Shaping a nanobody against RecF

The starting design is a nanobody modelled against a largely helical surface of RecF, a DNA replication and repair protein from Pseudoalteromonas atlantica. All structures and binding outcomes here are computed predictions, not measurements.

Target: MKLDSVQIRNLRNLQHVTFKPSHGVNFILGINGSGKSSILEAIHYLGFGRSFRTSKHKNVIQNEQESFTVFCECLEDSTTQRLGLSRSINDTVSVSINGIKGNKVSDLVSLLPVQIFTPQSSDILLGAPKLRRKYIDWCLFHVEHSFLTCSNAYSRLLKHNNALCRKQQVGYANPQRVYWTDLLAQYGSELTEFRNAMMTRLIPLITSNLAQFLPEFCVEISYYRGWEKGLELNEALTKSADRDYKNGYISVGPHKADVRFKISGKPAQEVLSRGQLRMLVAALQLATTQCLMSYTQKTCIFLLDDVGAELDAAKREVFIDRLLESNTQLFVTAIEEHQLEFIDKYQNKKMFHVEHGQVREES

Starting design: EVQLVESGGGLVQPGRSLTLSCAASGFTFSEYDYSWYRQAPGKQRELVALIYGGSTLYADSVKGRFTISRDNAKNSIYLQMNSLRPEDTALYYCAAETTWFESGTESTDYWGQGTQVTVSS

In silico complex, binder last:
Amino acid sequence: MKLDSVQIRNLRNLQHVTFKPSHGVNFILGINGSGKSSILEAIHYLGFGRSFRTSKHKNVIQNEQESFTVFCECLEDSTTQRLGLSRSINDTVSVSINGIKGNKVSDLVSLLPVQIFTPQSSDILLGAPKLRRKYIDWCLFHVEHSFLTCSNAYSRLLKHNNALCRKQQVGYANPQRVYWTDLLAQYGSELTEFRNAMMTRLIPLITSNLAQFLPEFCVEISYYRGWEKGLELNEALTKSADRDYKNGYISVGPHKADVRFKISGKPAQEVLSRGQLRMLVAALQLATTQCLMSYTQKTCIFLLDDVGAELDAAKREVFIDRLLESNTQLFVTAIEEHQLEFIDKYQNKKMFHVEHGQVREES
Amino acid sequence: EVQLVESGGGLVQPGRSLTLSCAASGFTFSEYDYSWYRQAPGKQRELVALIYGGSTLYADSVKGRFTISRDNAKNSIYLQMNSLRPEDTALYYCAAETTWFESGTESTDYWGQGTQVTVSS
């Protein structure tokens, strides 16, 4: 779905903002502190149920307010959808879909695939394996309708199995241990099959994008499933059981999975410059956008925060062009208009100016 | 405020039945998966039953005797306990956790205070 209109209430310095974006590319100009990143945060909240800037929802609510609200109208196949999210200081979340309340956040998020590229997006490569698992899982969530149920079951079973390990560590044997471990293996194997299939789809796309963004490097991309080759997951869990009980946690399975990027046998983050790492991240996010379009025909909403700082001018233009080719609606922030000198070639565009939490469209 | 309030516990003879209820308030009920845990005297808390995405899982010791269910209209979760045994004696807790792809990053697990079930002759 593409956004036709956006309303934002009581989000940071945005008291009441309404604007009608282009279905193509939307340029948002403003000085630091004007509210331009808060506009992206509002759209991101519709697509993730959380902020990309803070884990604390209270920091997103405007001072002296009890809640914030983000509302949008979207077009899908000539049908208008009305979507809303509100979050209060007491952490109550309200989701509205076409005037009907009581929906899950996951119902809203599934309708609005959103991706964001920020100064912190290199954390996908520099951070812990959890961030790379989230990268795969975002795509699975939007492409595979049964993924969420499987992932939730595995997470709950893992929590329970970890508790059994801590219990065994202090000398208690649980007679149901094998039962719970077998269930963990069942859902863990299914989760791993989802992720293997997704990586098979993504690797060719990432490789093709890297030929354009980093042609001087051969980046080897591999998926570590979280346990030793040649074993079924139940066998791996049995083999690690004594160690896991001594340590108090399950040490093998899809919760230990990772995506690895290597250049000449070394981790890519040890070889690539900061600018080259941003190119690798751009290639990754373009690949998930391409995968989403190819398998679901869904429109991705793509947010580029501070584009002038993140990419050089030539790469920035190529990245935007490739995103638009994938039927993407873009929202791009910049501080100064000269950082956007390439925008004249785009026919389907709008320019917005942000000042003191107010938004105006340039005519 | 977010609250989970259990009820329906009590003293019951072996072989009889009880239904536990858990009323949820202060949050969007449909956002969470729900579970029942129990803790017997001198033992660690253990998972009894889990309801998630329209599916259920049970501890082996209660499978076939206990049934977890939810009623979204009443914001309530139930545990039907049939053929009760003395070893089912415990404090029973209701728990809620959001586990969709953010793994509880922006929310915490919520626990009720528990309801006592005592099975004795």

Numbering is sequential along each chain, with no antibody scheme. The binder's CDR1 sits by target K104 and V105, while CDR2 and nearby framework cover target R156, L157 and W180. CDR3 reaches a hydrophobic patch formed by target F48, V109 and F141, and pairs with target R50, K134, R156 and K159.

1. Problem: In CDR1, T28 and E31 hydrogen-bond to the target backbone at V93 and V105 respectively, S30 grazes target G102 to K104, and D33 rests on target R156. Which direction does predicted binding move with T28L/S30D/E31S/D33E? Solution: Downward, so the starting design stays. No reliable pose emerges. Losing the two hydrogen bonds may contribute, but the four swaps cannot be separated.

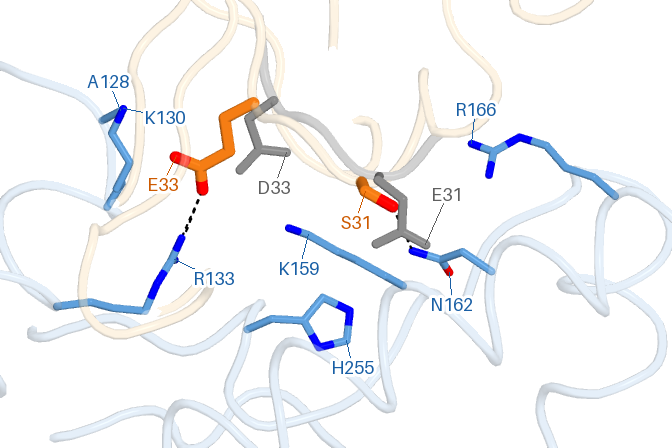
E31S/D33E near target K159, N162 and R166, with the old binder laid onto the new pose, old side chains gray, new ones orange and target residues blue. Only one of the repeated predictions is pictured each time, with dashes for its possible hydrogen bonds; the discussion ignores those that don't recur across predictions.

2. Problem: In CDR3, F101 lies against target V109 and F141, E102 forms salt bridges with target R50 and K134, and S107 has no lasting partner. Should F101Y/E102T/S107D be considered a downgrade? Solution: Yes, a predicted downgrade, and it is dropped. Its placement is uncertain, though the missing charge at 102 or a hydroxyl in the hydrophobic patch could be costly.

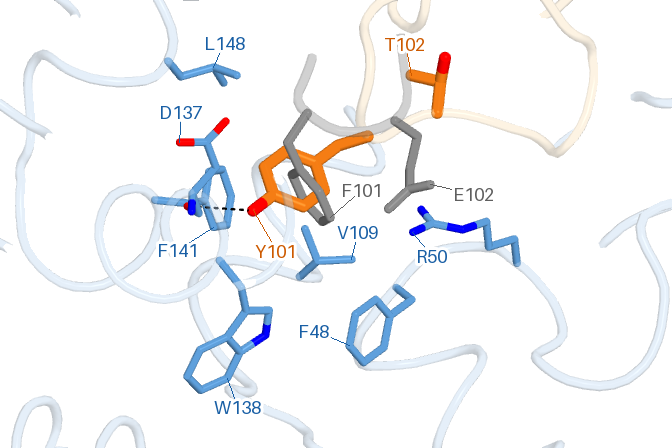
F101Y/E102T with target F48, R50, V109 and F141.

3. Problem: Binder L50 touches target R156, A59 touches target W180, and Y52 covers target T149 and A153 while hydrogen-bonding to Y187. Binder S30 and E106 make little or no contact. If the binder carried S30D/L50E/Y52I/A59L/E106D, would binding get stronger? Solution: No, it is expected to weaken, and the start stands. No dependable pose is found. Removing the tyrosine and putting a charge at 50 may disturb CDR2 packing.

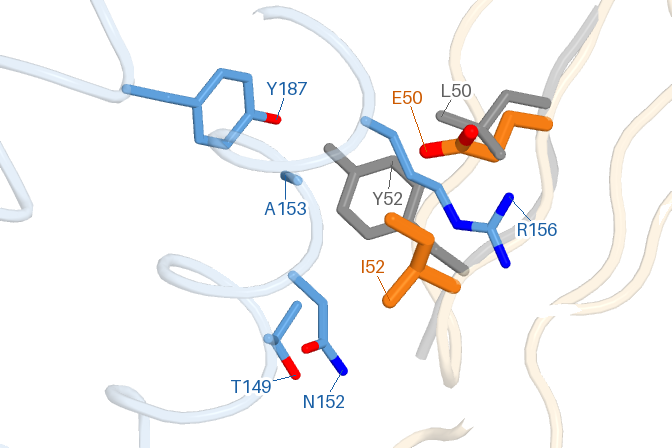
Y52I/L50E with target T149, A153, R156 and Y187.

4. Problem: Binder L50 and T99 both touch target R156, W100 and F101 share the hydrophobic patch, and E102 pairs with target R50 and K134. Where does predicted binding go with L50F/T99V/W100D/F101W/E102F? Solution: Upward, making this the best design so far. Binder F102 now nestles among target F48, R50, D137, W138 and F141, D100 pairs with target K134, and W101 only skims the patch. Binder F50 stays on target R156, which gains a hydrogen bond from binder S35, and V99 keeps target N152. Trading the loop's aromatic and acidic positions may suit this surface, although no single swap can take the credit.

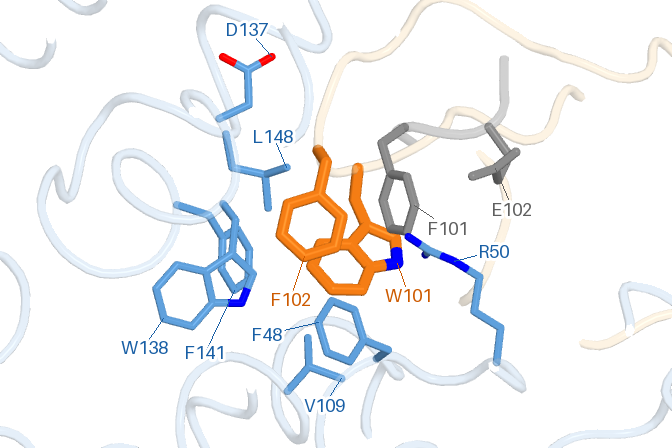
E102F/F101W with target F48, R50, W138 and F141, the old binder laid onto the new pose.

5. Problem: Binder F50 leans on target R156, and V99 on target N152. Is F50M/V99I a downgrade from the best design so far? Solution: Yes, the prediction falls, and neither swap is kept. Binder M50 still meets target R156, and I99 adds target S155 and R156. The added contacts do not explain the loss, which may reflect the missing ring.

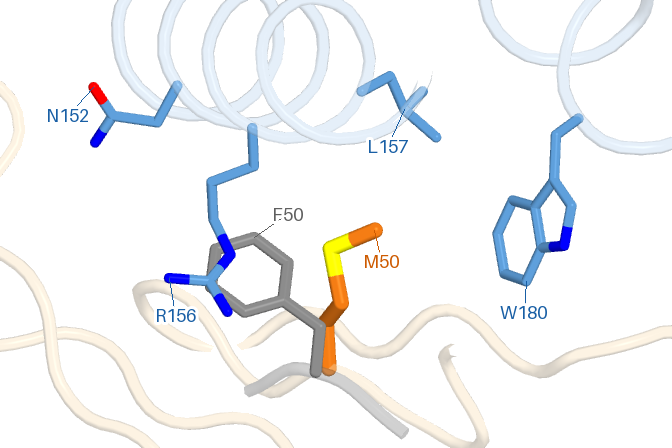
F50M with target N152, R156, L157 and W180.

6. Problem: Binder S30 brushes target G102 to K104, with F50 and V99 placed as before. Would S30N/F50L/V99I strengthen binding? Solution: No, it is predicted to weaken slightly, so nothing carries forward. Binder N30 hydrogen-bonds to the backbone of target G102. Target R156 touches binder L50 and I99 and pairs with binder D33, but loses its bond to binder S35. These gains may partly offset the loss of phenylalanine.

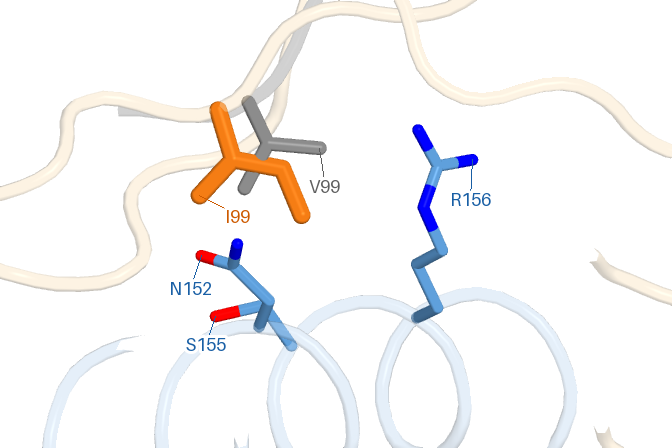
V99I with target N152, S155 and R156.

7. Problem: The backbone of binder S103 hydrogen-bonds to target S151, and F50 sits on target R156. Which way does modelled binding move with F50L/S103Y? Solution: Downward, and the design is set aside. Binder Y103 reaches target R50 and K134, and L50 keeps target R156, but V99 leaves target N152 and the binder's S35 bond disappears. The bulky tyrosine may shift the loop, compounding the change at 50.

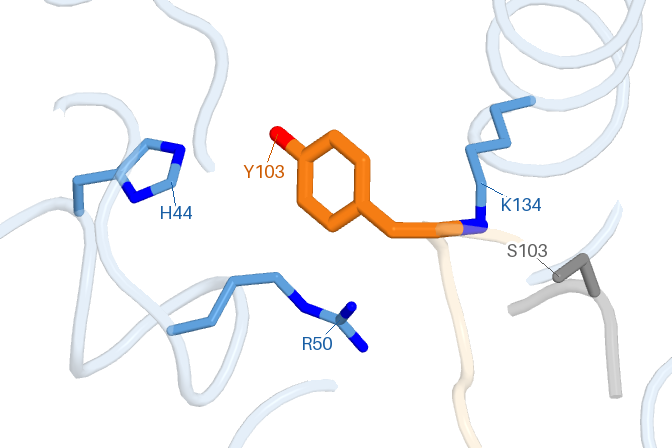
S103Y with target H44, R50 and K134, the old binder laid onto the new pose.

8. Problem: Starting from those same contacts, should F50L/S103Q count as a downgrade? Solution: Yes, a slight one in the prediction, and it is not kept. Binder Q103 touches target R50 and hydrogen-bonds to K134, while the binder's S35 and V99 contacts vanish again. Only position 103 differs from the previous design, suggesting that flexible, polar glutamine suits this charged edge better than tyrosine.

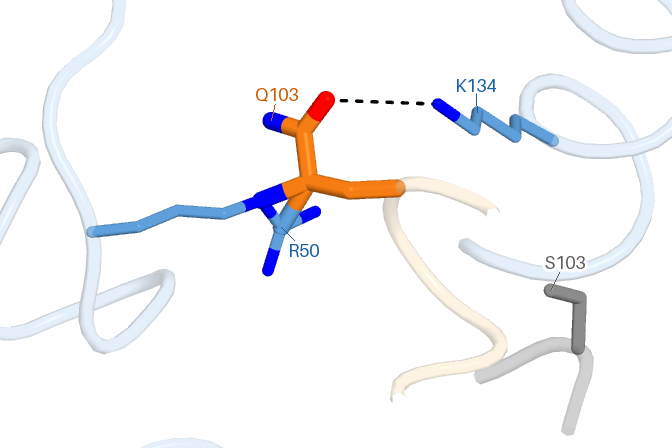
S103Q with target R50 and K134, the old binder laid onto the new pose.

9. Problem: Binder F50 still rests against target R156. If the binder carried F50M alone, would binding get stronger? Solution: No, computed binding weakens, so F50 stays. There is no trustworthy pose to inspect, but the swap is isolated. A flat ring may fit against arginine better than an aliphatic chain, which also agrees with the leucine designs.

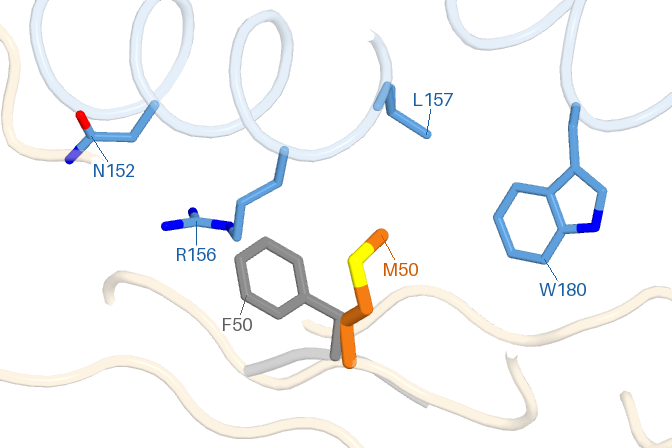
F50M with target N152, R156, L157 and W180.

10. Problem: Binder G54 has no stable contact, and E106 now forms a salt bridge with target K130. Which direction does predicted binding take with G54D/E106V? Solution: Sharply upward, and this becomes the best design so far. Binder V106 settles against target S155, R156 and K159, its backbone hydrogen-bonding to that lysine. CDR1 trades contacts with target V93 and V105 for G102 and K104. Valine may seat CDR3 against the helix, and D54, though without a steady partner, may complement the positive surface from afar. Their shares are unknown.

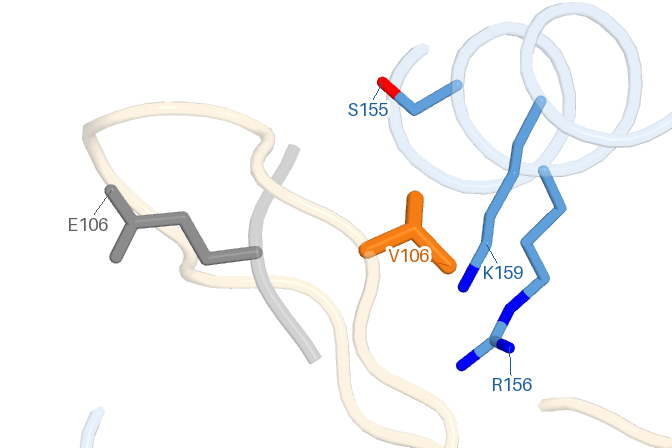
E106V with target S155, R156 and K159, the old binder laid onto the new pose.

11. Problem: Binder T28 meets target G102, L57 meets target L157, L183 and Y187, and A59 meets target W180. Binder W101 now lies on the hydrophobic patch and hydrogen-bonds to the backbone of target F48. Is T28S/L57I/A59L/W101L a step down? Solution: Yes, a predicted step down, and all four swaps are discarded. Binder L101 loses target F48, I57 loses target L183, and S28 hardly makes contact. Binder L59 reaches target Q176 as binder D60 lets go of it. Leucine cannot replace tryptophan's ring or its hydrogen-bond donor, one plausible cause among several.

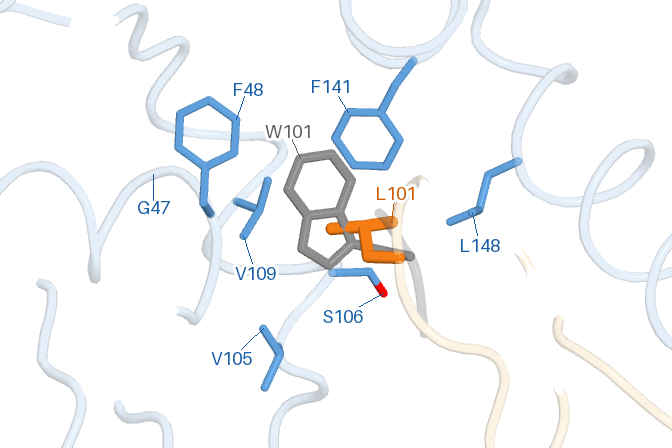
W101L with target F48, S106, V109 and F141.

12. Problem: Binder S30 bonds to the backbone of target G102, V99 touches target N152 and R156, and S103 skims target R50 and K134. Binder S35 and T105 now lack steady partners. Would S30N/S35D/V99I/S103T/T105Q strengthen binding? Solution: Yes, it is predicted to get slightly stronger, and all five swaps carry forward. Binder D35 forms a salt bridge with target R156, T103 rests on target K134, and I99 keeps valine's partners. Binder N30 and Q105 make little or no contact. The new charge pair may help, tempered by binder F102 leaving target R50 and binder V106 losing its hydrogen bond.

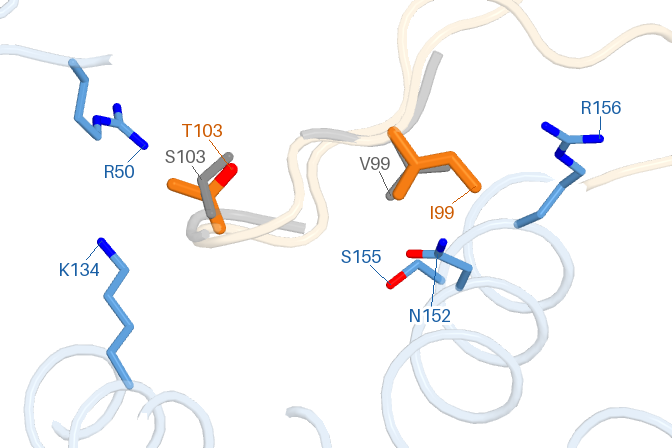
V99I/S103T with target R50, K134, N152 and R156.

13. Problem: Binder A59 sits against target W180. Which way does predicted binding move with A59N? Solution: Nowhere much, so alanine stays. Binder N59 keeps that contact and hydrogen-bonds to target Q176, which loses its bonds to binder S61. The exchange probably evens out.

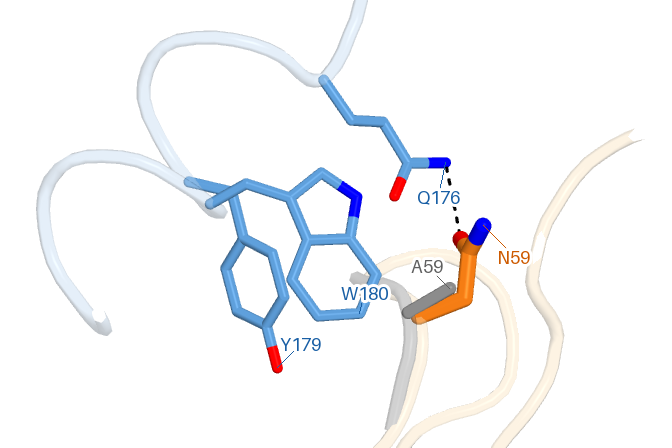
A59N with target Q176, Y179 and W180.

14. Problem: The backbone of binder Y58 bonds to target Y179, and I99 touches target N152 and R156. Should Y58R/I99T be considered a downgrade? Solution: No, it is predicted to be essentially a lateral move, and is not adopted. Binder R58 preserves the backbone bond, which needs no particular side chain. Binder T99 loses target R156, but the backbone of binder I51 picks it up, perhaps compensating.

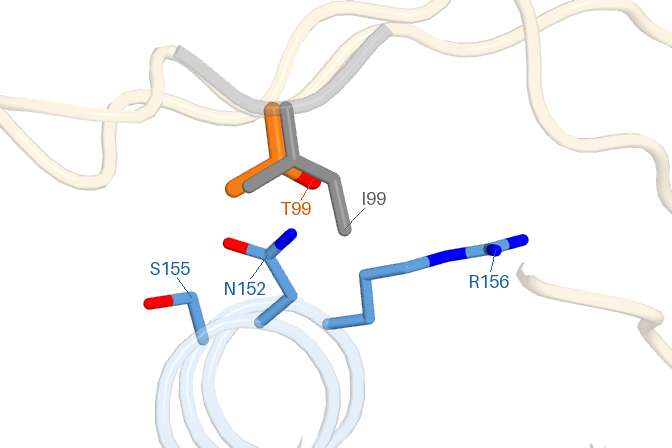
I99T with target N152, S155 and R156.

Design 12 is the best overall, accumulating the swaps of designs 4, 10 and 12. It is predicted to bind far better than the start, with a confidently modelled interface.

Final design: EVQLVESGGGLVQPGRSLTLSCAASGFTFNEYDYDWYRQAPGKQRELVAFIYGDSTLYADSVKGRFTISRDNAKNSIYLQMNSLRPEDTALYYCAAETIDWFTGQVSTDYWGQGTQVTVSS

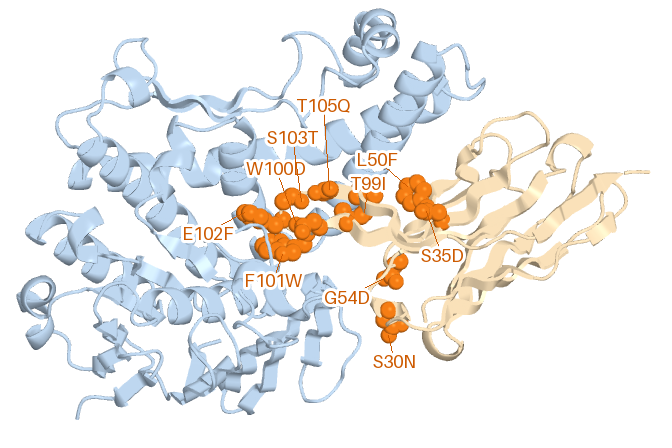
The whole final complex, with the target pale blue, the binder pale orange and side chains that differ from the start as orange spheres.

What, then, does RecF want from a binder? The predictions favor aromatics at binder 101 and 102 for the patch around target F48, and phenylalanine at 50 against target R156. They favor acids at binder 33, 35, 97 and 100, facing target K104, R156, K159 and R50. The best design also places valine at 106 beside target S155 and K159, a swap tested only together with D54, and retains binder L47, Y52 and L57 along the helices.

Binder positions 58, 59 and 99 appear to tolerate some polar swaps. The predictions argue most directly against methionine at 50. With less certainty, since other swaps came along, they discourage leucine at 50 or 101, tyrosine at 103, and stripping CDR1 or CDR2 of their hydrogen-bonding side chains.